Q: The target is a winged helix family transcriptional regulator: MMTNYPSKSRYVALEGAIVYDSQTQTIRTPKTIVALTPSERRIVRRLVENQGEVVSREQLMLDLWNTSEYIGEGTLTTHISRLRRKLKRQIGCGLIQTVKGKGYKLPKR

The starting binder is a nanobody, numbered sequentially along its chain: QVQLQESGGGLVQPGGSLRLSCAASGSVSINSLMGWYRQTPGNQRELVATILPGGYPDYADSLKGRFTISRENAENTVYLQMNSLKPEDTAIYYCKYMEKVSTSSSARYWGQGTQVTVSS

Predicted starting complex, target first:
Amino acid sequence: MMTNYPSKSRYVALEGAIVYDSQTQTIRTPKTIVALTPSERRIVRRLVENQGEVVSREQLMLDLWNTSEYIGEGTLTTHISRLRRKLKRQIGCGLIQTVKGKGYKLPKR
Amino acid sequence: QVQLQESGGGLVQPGGSLRLSCAASGSVSINSLMGWYRQTPGNQRELVATILPGGYPDYADSLKGRFTISRENAENTVYLQMNSLKPEDTAIYYCKYMEKVSTSSSARYWGQGTQVTVSS
């Protein structure tokens, strides 16, 4: 119990006016609600739970295990790339940062 | 609890090959990620390769083509075939086992390590 997480709220601030809605597992702006596939939801939730910290590739790969999308789709890198493009297209910001050789993170606001 | 037993390390000449193995025992989950990391003195452990129960290996970029990870689920054993070894591959190689405990948490276990030395 070295770190006490902030009280979990329904909305987690990301970048600018973008928020994550933990109840619906969606990413939102004032104009847009981005629906996430099951694989995308698992990725985003893990990154939000560890906002500001690097989440390892192996943790994300394990999180995606047993989804039909992962078994039939490809590597973790492909899932991250598609999600970034989707986010950039729909809300103008890819959000997820690659930390080379280590994994991925969502920066703190 | 999960225990990991590594074997197959040793001394080899540059250009040679080694095959590492790691057997998991105890309360082993079939829904687990297994793999290999390596560490040189004064540095953090770095990824070598990981693999899921159904396959889908993930390799460090610099090691693609020389190293192959494989997994035998019936024996809960992961293997690392290392070919064309170079002096810079000299390190302690650690087996890692990861399983989901709940939606939000995972358990991680490490082996004791096996030394690989590539002597020029």

A: All structures and outcomes here are computed predictions, with no lab measurement.

Q: The first variant makes binder edits L52F, D58V and T103A. L52 rests on target M61, W65 and Y70, D58 salt-bridges target R57, and T103's backbone hydrogen-bonds to target R45. Does it lose or gain affinity?

A: It loses predicted affinity and has no reliable pose. Valine cannot keep the salt bridge, which may contribute.

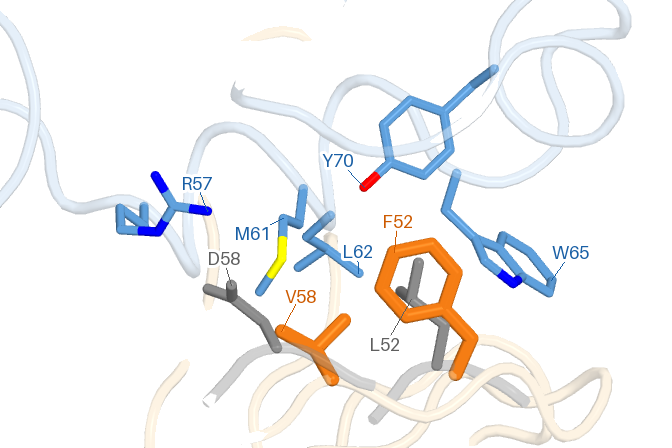
L52F and D58V, with old side chains gray, new ones orange, and target R57, M61, W65 and Y70 blue. Here and below, any dashes link polar atoms that lie close in one sampled model; the discussion ignores those that don't recur across predictions.

Q: Binder L33 touches target E58 and M61, while S104's backbone and R108 hydrogen-bond to target R46 and Q59, respectively. Do L33I, S104T and R108S make association less stable?

A: No, predicted stability is about the same, so the start remains the template. I33 adds target L62, T104 keeps the backbone bond, and S108 releases Q59.

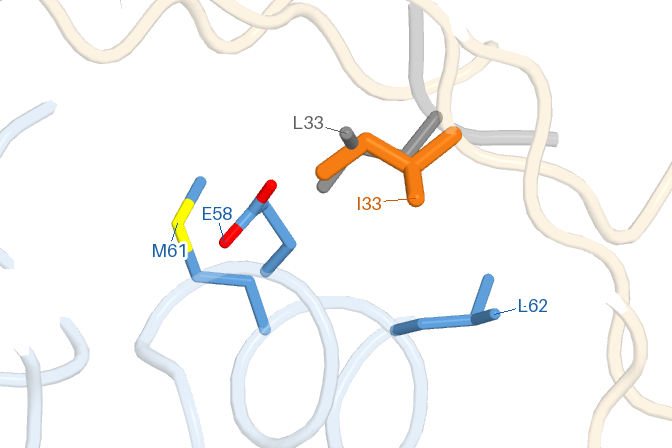
L33I beside target E58, M61 and L62.

Q: Does R108A alone, removing that hydrogen bond to target Q59, reduce affinity?

A: No, predicted affinity seems steady. Alanine makes no lasting contact, so the bond appears dispensable.

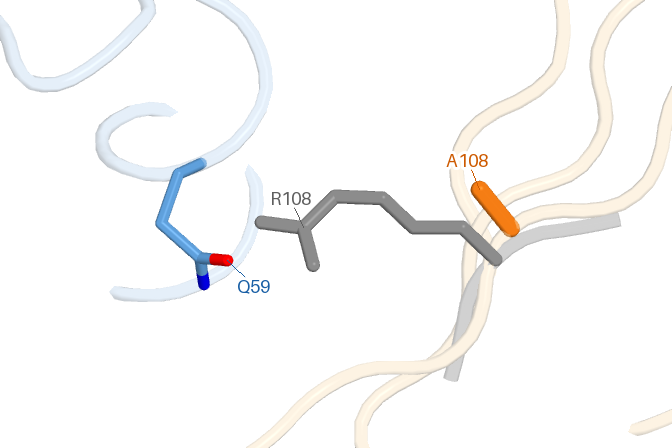
R108A beside target Q59.

Q: Binder N31 hydrogen-bonds to target W65, L33 meets target E58 and M61, and S104 bonds to target R46. Are N31H, L33F and S104F harmful or helpful?

A: Very harmful, by prediction, leaving the binder's placement uncertain. The larger rings may crowd the interface, but none can be singled out.

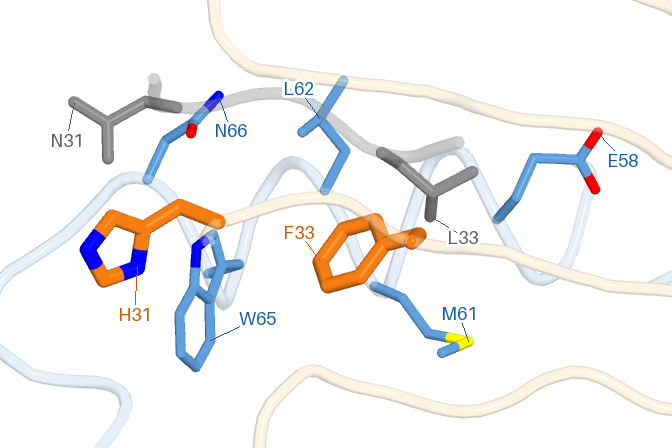
L33F and N31H near target E58, M61 and W65.

Q: What do N31I, K100R and T103W do to binding? N31 contacts target W65, K100 lies on target L62 near R42, and T103 bonds to target R45.

A: They strengthen predicted binding, and this variant becomes the template. I31 sits against W65, and R100 salt-bridges target D63 despite nearby positive charges. W103 covers target R42, R45, R46 and D63, hydrogen-bonding to E49 and, through its backbone, R46. A broad aromatic ring suits arginines, though all three edits may contribute.

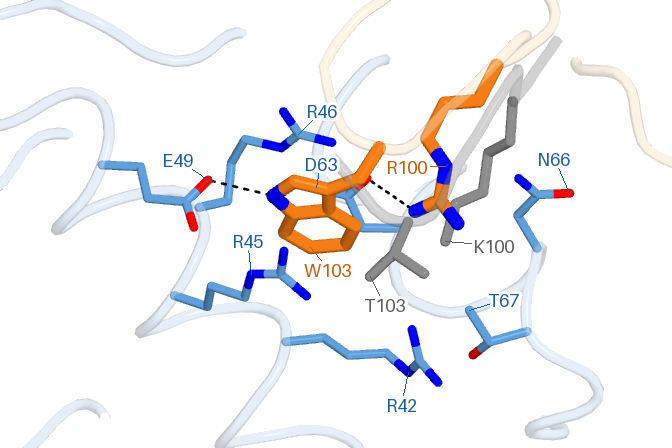
T103W and K100R among target R42, R45, R46, E49 and D63.

Q: Binder Y56 lies against target W65, Y70 and I71, D58 pairs with target R57, and E99 grazes target L62. Do Y56N, D58E and E99Q improve affinity?

A: No, predicted affinity drops. N56 only brushes target Y70 and G72, and binder E58 keeps the salt bridge but leaves target M61. Lost packing is a plausible cause.

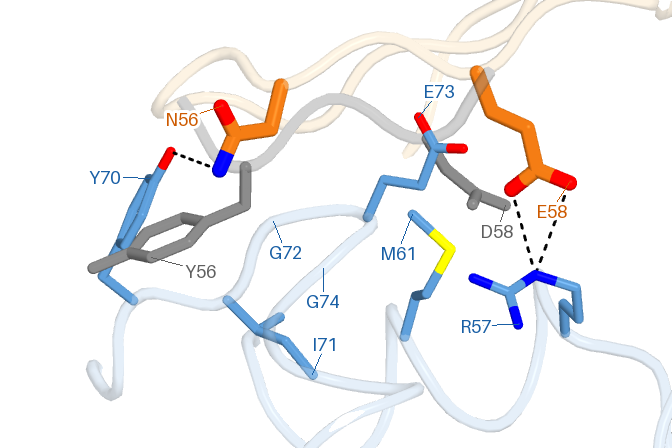
Y56N and D58E near target R57, M61, Y70 and I71.

Q: Binder P57 has no lasting contact, E99 grazes target L62, and R100 pairs with target D63. Is affinity lost or gained with P57N, E99M and R100H?

A: Much predicted affinity is lost. H100 touches L62 and D63 and bonds to L62's backbone, but mostly neutral histidine probably cannot replace the salt bridge.

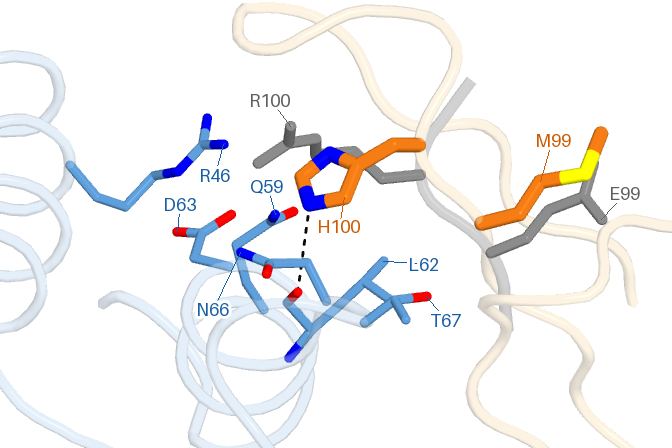
R100H and E99M near target L62 and D63.

Q: Do G54Y, Y56N and E99Q make association less stable? G54 skims target W65, Y56 contacts target W65, Y70 and I71, and E99 grazes target L62.

A: No, predicted association becomes more stable, giving a new template. Y54 rests on W65 and I71, while N56 hydrogen-bonds to the backbone of target Y70 and G74. The new ring may take over the packing that position 56 gives up.

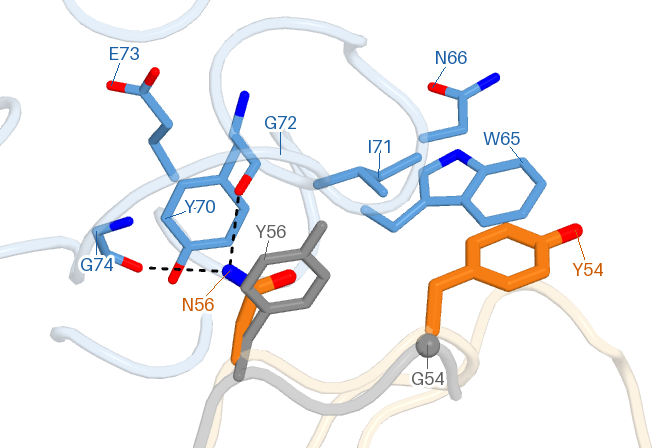
Y56N and G54Y beside target W65, Y70, I71 and G74.

Q: Binder P53 skims target W65, Y54 covers W65 and I71, and R108 now grazes target Q59. Do P53E, Y54H and R108P reduce affinity?

A: Yes, predicted affinity seems to decrease. H54 keeps W65 but loses I71, perhaps because its ring is smaller. The added charge or proline could also matter.

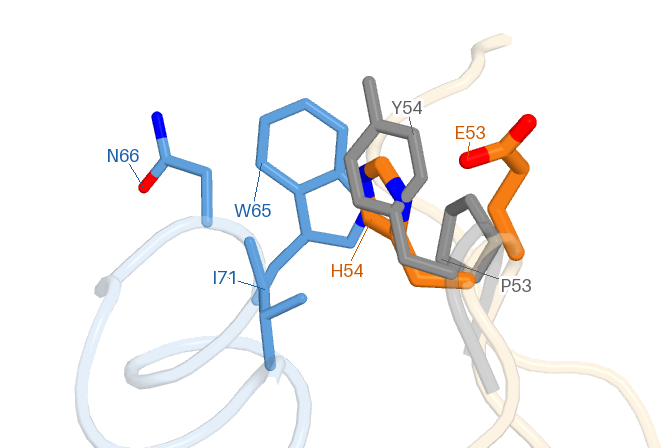
Y54H and P53E near target W65, N66 and I71.

Q: Is D58E alone harmful or helpful? The aspartate pairs with target R57 and touches M61.

A: Harmful, by prediction. Glutamate keeps both and adds target Y70, T75 and L76, while binder N56 loses its bond to target G74. The extra length may disturb the neighboring fit despite the added contacts.

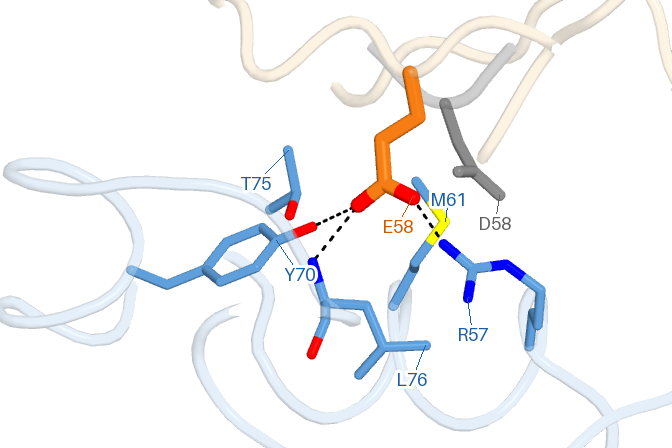
D58E among target R57, M61, Y70, T75 and L76.

Q: What do S32L, L33F and Y54R do to binding? S32 grazes target L62, L33 meets target E58 and M61, and Y54 covers target W65 and I71.

A: They greatly weaken predicted binding, and no dependable pose emerges. L33F again accompanies that result, suggesting crowding without isolating it.

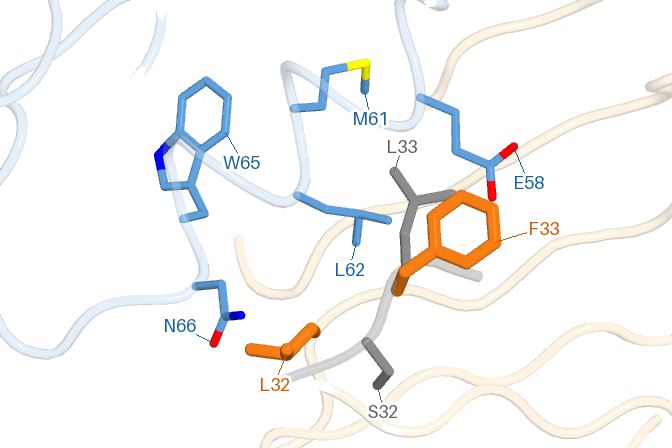
L33F and S32L near target E58, M61 and L62.

Q: Binder I31 touches target W65, L52 nestles among target M61, L62, W65 and Y70, and W103 covers the target's arginine patch. Do I31Y, L52I and W103Y improve affinity?

A: No, predicted affinity drops sharply. Y31 keeps W65, but I52 loses M61 and L62, and Y103 retains only target R45. Similar chemistry apparently cannot make up for different shapes.

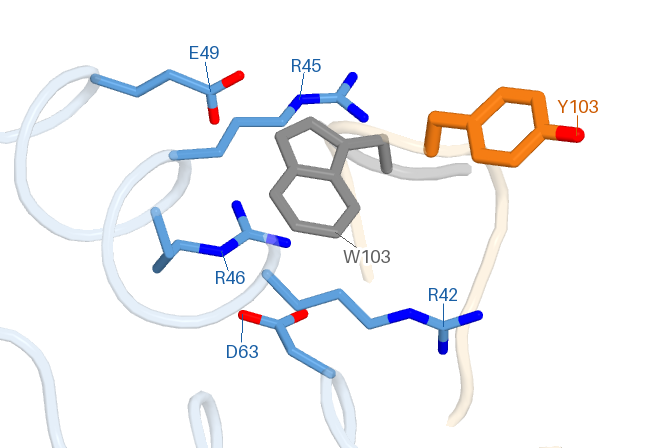
W103Y beside target R42, R45, R46, E49 and D63.

Q: Binder N56 bonds to the backbone of target Y70 and G74. Does the N56F variant lose or gain affinity?

A: The predicted loss is large. F56 leans on target Y70 and I71 but cannot form those hydrogen bonds. With binder Y54 present, a polar group seems more useful here than another ring.

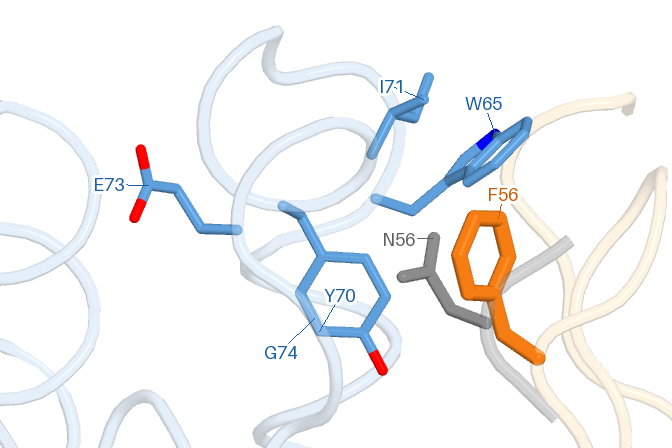
N56F near target Y70, I71 and G74.

Q: Binder I30 touches target W65, S32 grazes target L62, and L33 meets target E58 and M61. Do I30V, S32N and L33T make association less stable?

A: Yes, predicted association becomes far less stable. V30 leaves W65, and T33 trades M61 for L62. The shorter side chains probably cover this hydrophobic surface poorly.

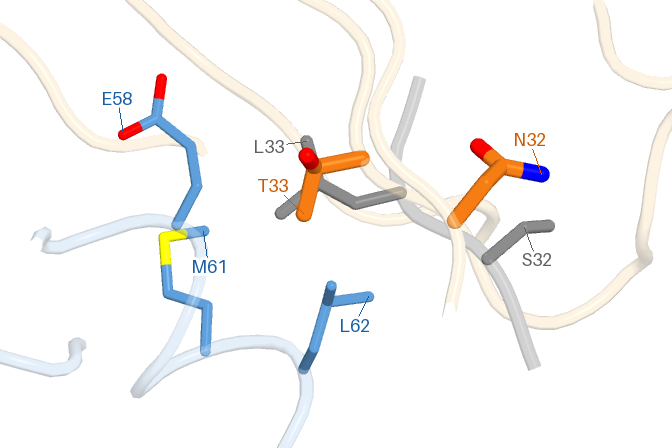
L33T and S32N beside target E58, M61 and L62.

Q: Binder P57 has no lasting target contact. Does P57H reduce affinity?

A: No, predicted affinity seems to increase, and this becomes the template. H57 only brushes target M61, so the contacts do not explain the gain.

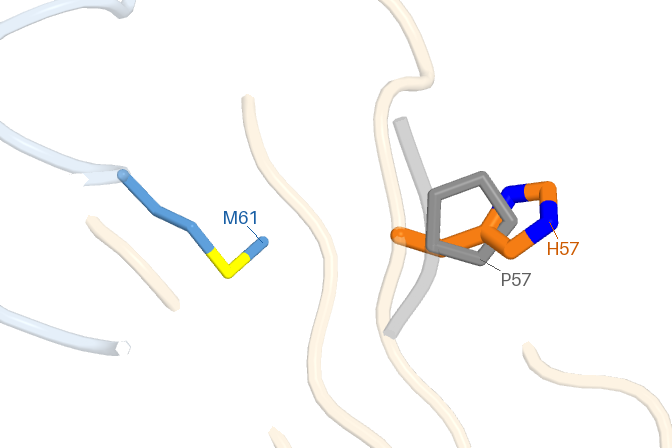
P57H near target M61.

Q: Are L33F, R100K and S106G harmful or helpful? L33 meets target E58 and M61, R100 pairs with target D63, and S106 skims target Q59 and L62.

A: The prediction is very harmful. As with the earlier L33F variants, the pose is unreliable, strengthening the suspicion that phenylalanine is too bulky there.

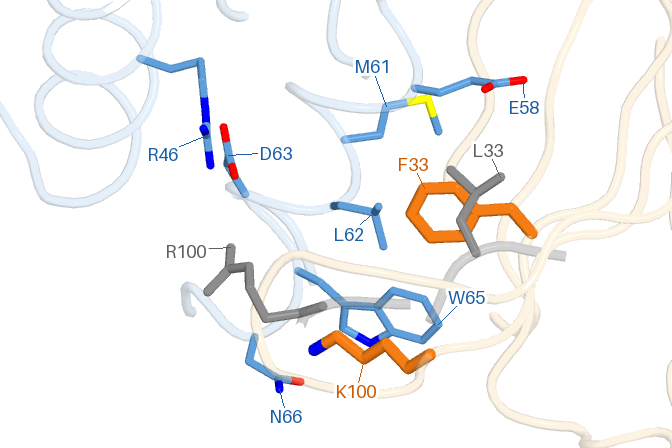
L33F and R100K near target E58, M61 and D63.

Q: What does L52F alone do to binding? The leucine sits among target M61, L62, W65 and Y70.

A: It greatly weakens predicted binding. F52 keeps only M61 and W65, and binder Y54 and N56 also lose contacts. The ring probably displaces its loop.

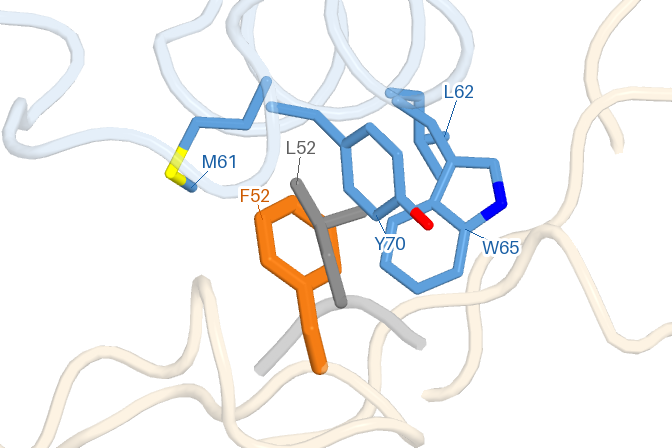
L52F among target M61, L62, W65 and Y70.

Q: Binder S32 grazes target L62, D58 pairs with target R57, and M98 lies along target E58, Q59 and L62. Do S32N, D58E and M98F improve affinity?

A: No, predicted affinity falls steeply. The edited residues keep their partners, though binder Y37 stops packing against target E58. D58E is unfavorable alone, but the contacts hardly explain so large a drop.

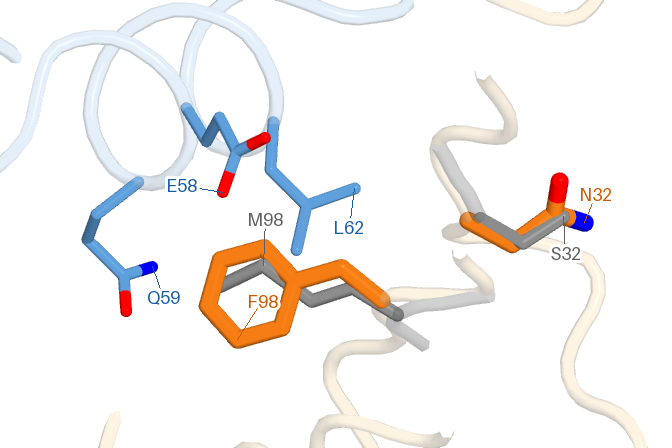
M98F and S32N beside target E58, Q59 and L62.

Q: Binder K96 salt-bridges target E58. Does the K96T variant lose or gain affinity?

A: Neither is predicted, so the template stays. T96 loses contact, but binder R108 now pairs with target E58, possibly compensating.

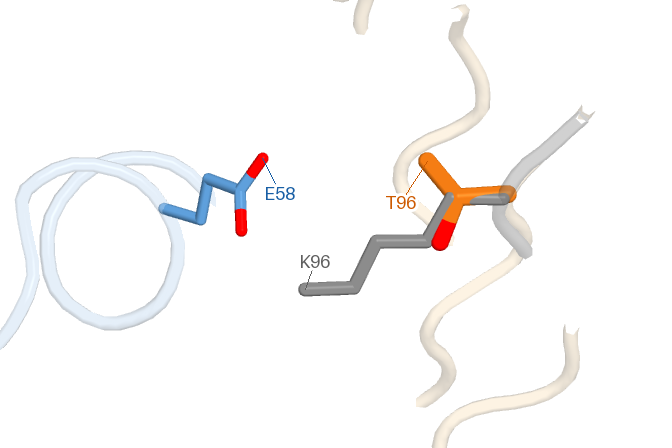
K96T near target E58.

Q: Which design is best overall?

A: The template carrying N31I, G54Y, Y56N, P57H, E99Q, K100R and T103W has a confidently modelled interface and is predicted to bind far better than the start: QVQLQESGGGLVQPGGSLRLSCAASGSVSIISLMGWYRQTPGNQRELVATILPYGNHDYADSLKGRFTISRENAENTVYLQMNSLKPEDTAIYYCKYMQRVSWSSSARYWGQGTQVTVSS

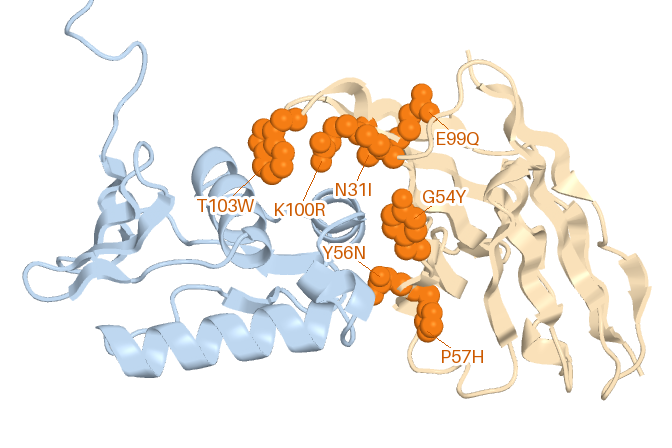
The final complex, with the target pale blue, the binder pale orange and changed side chains as orange spheres.

Q: What does this target want from a binder?

A: The predictions favor hydrophobic cover around target M61, L62 and W65, using binder isoleucines at 30 and 31, leucines at 33 and 52, and tyrosine at 54. They also favor binder W103 across the target's arginines, N56 bonding to target backbone, and, for unclear reasons, H57.

Binder D58 and R100 supply opposite charges for target R57 and D63. Binder Y37, K96 and M98 surround target E58, though K96 and R108 each seem individually replaceable.

The predictions disfavor phenylalanine at binder 52 or 56 and glutamate at 58. From combined edits only, they also caution against phenylalanine at 33 and replacing Y54, R100 or W103.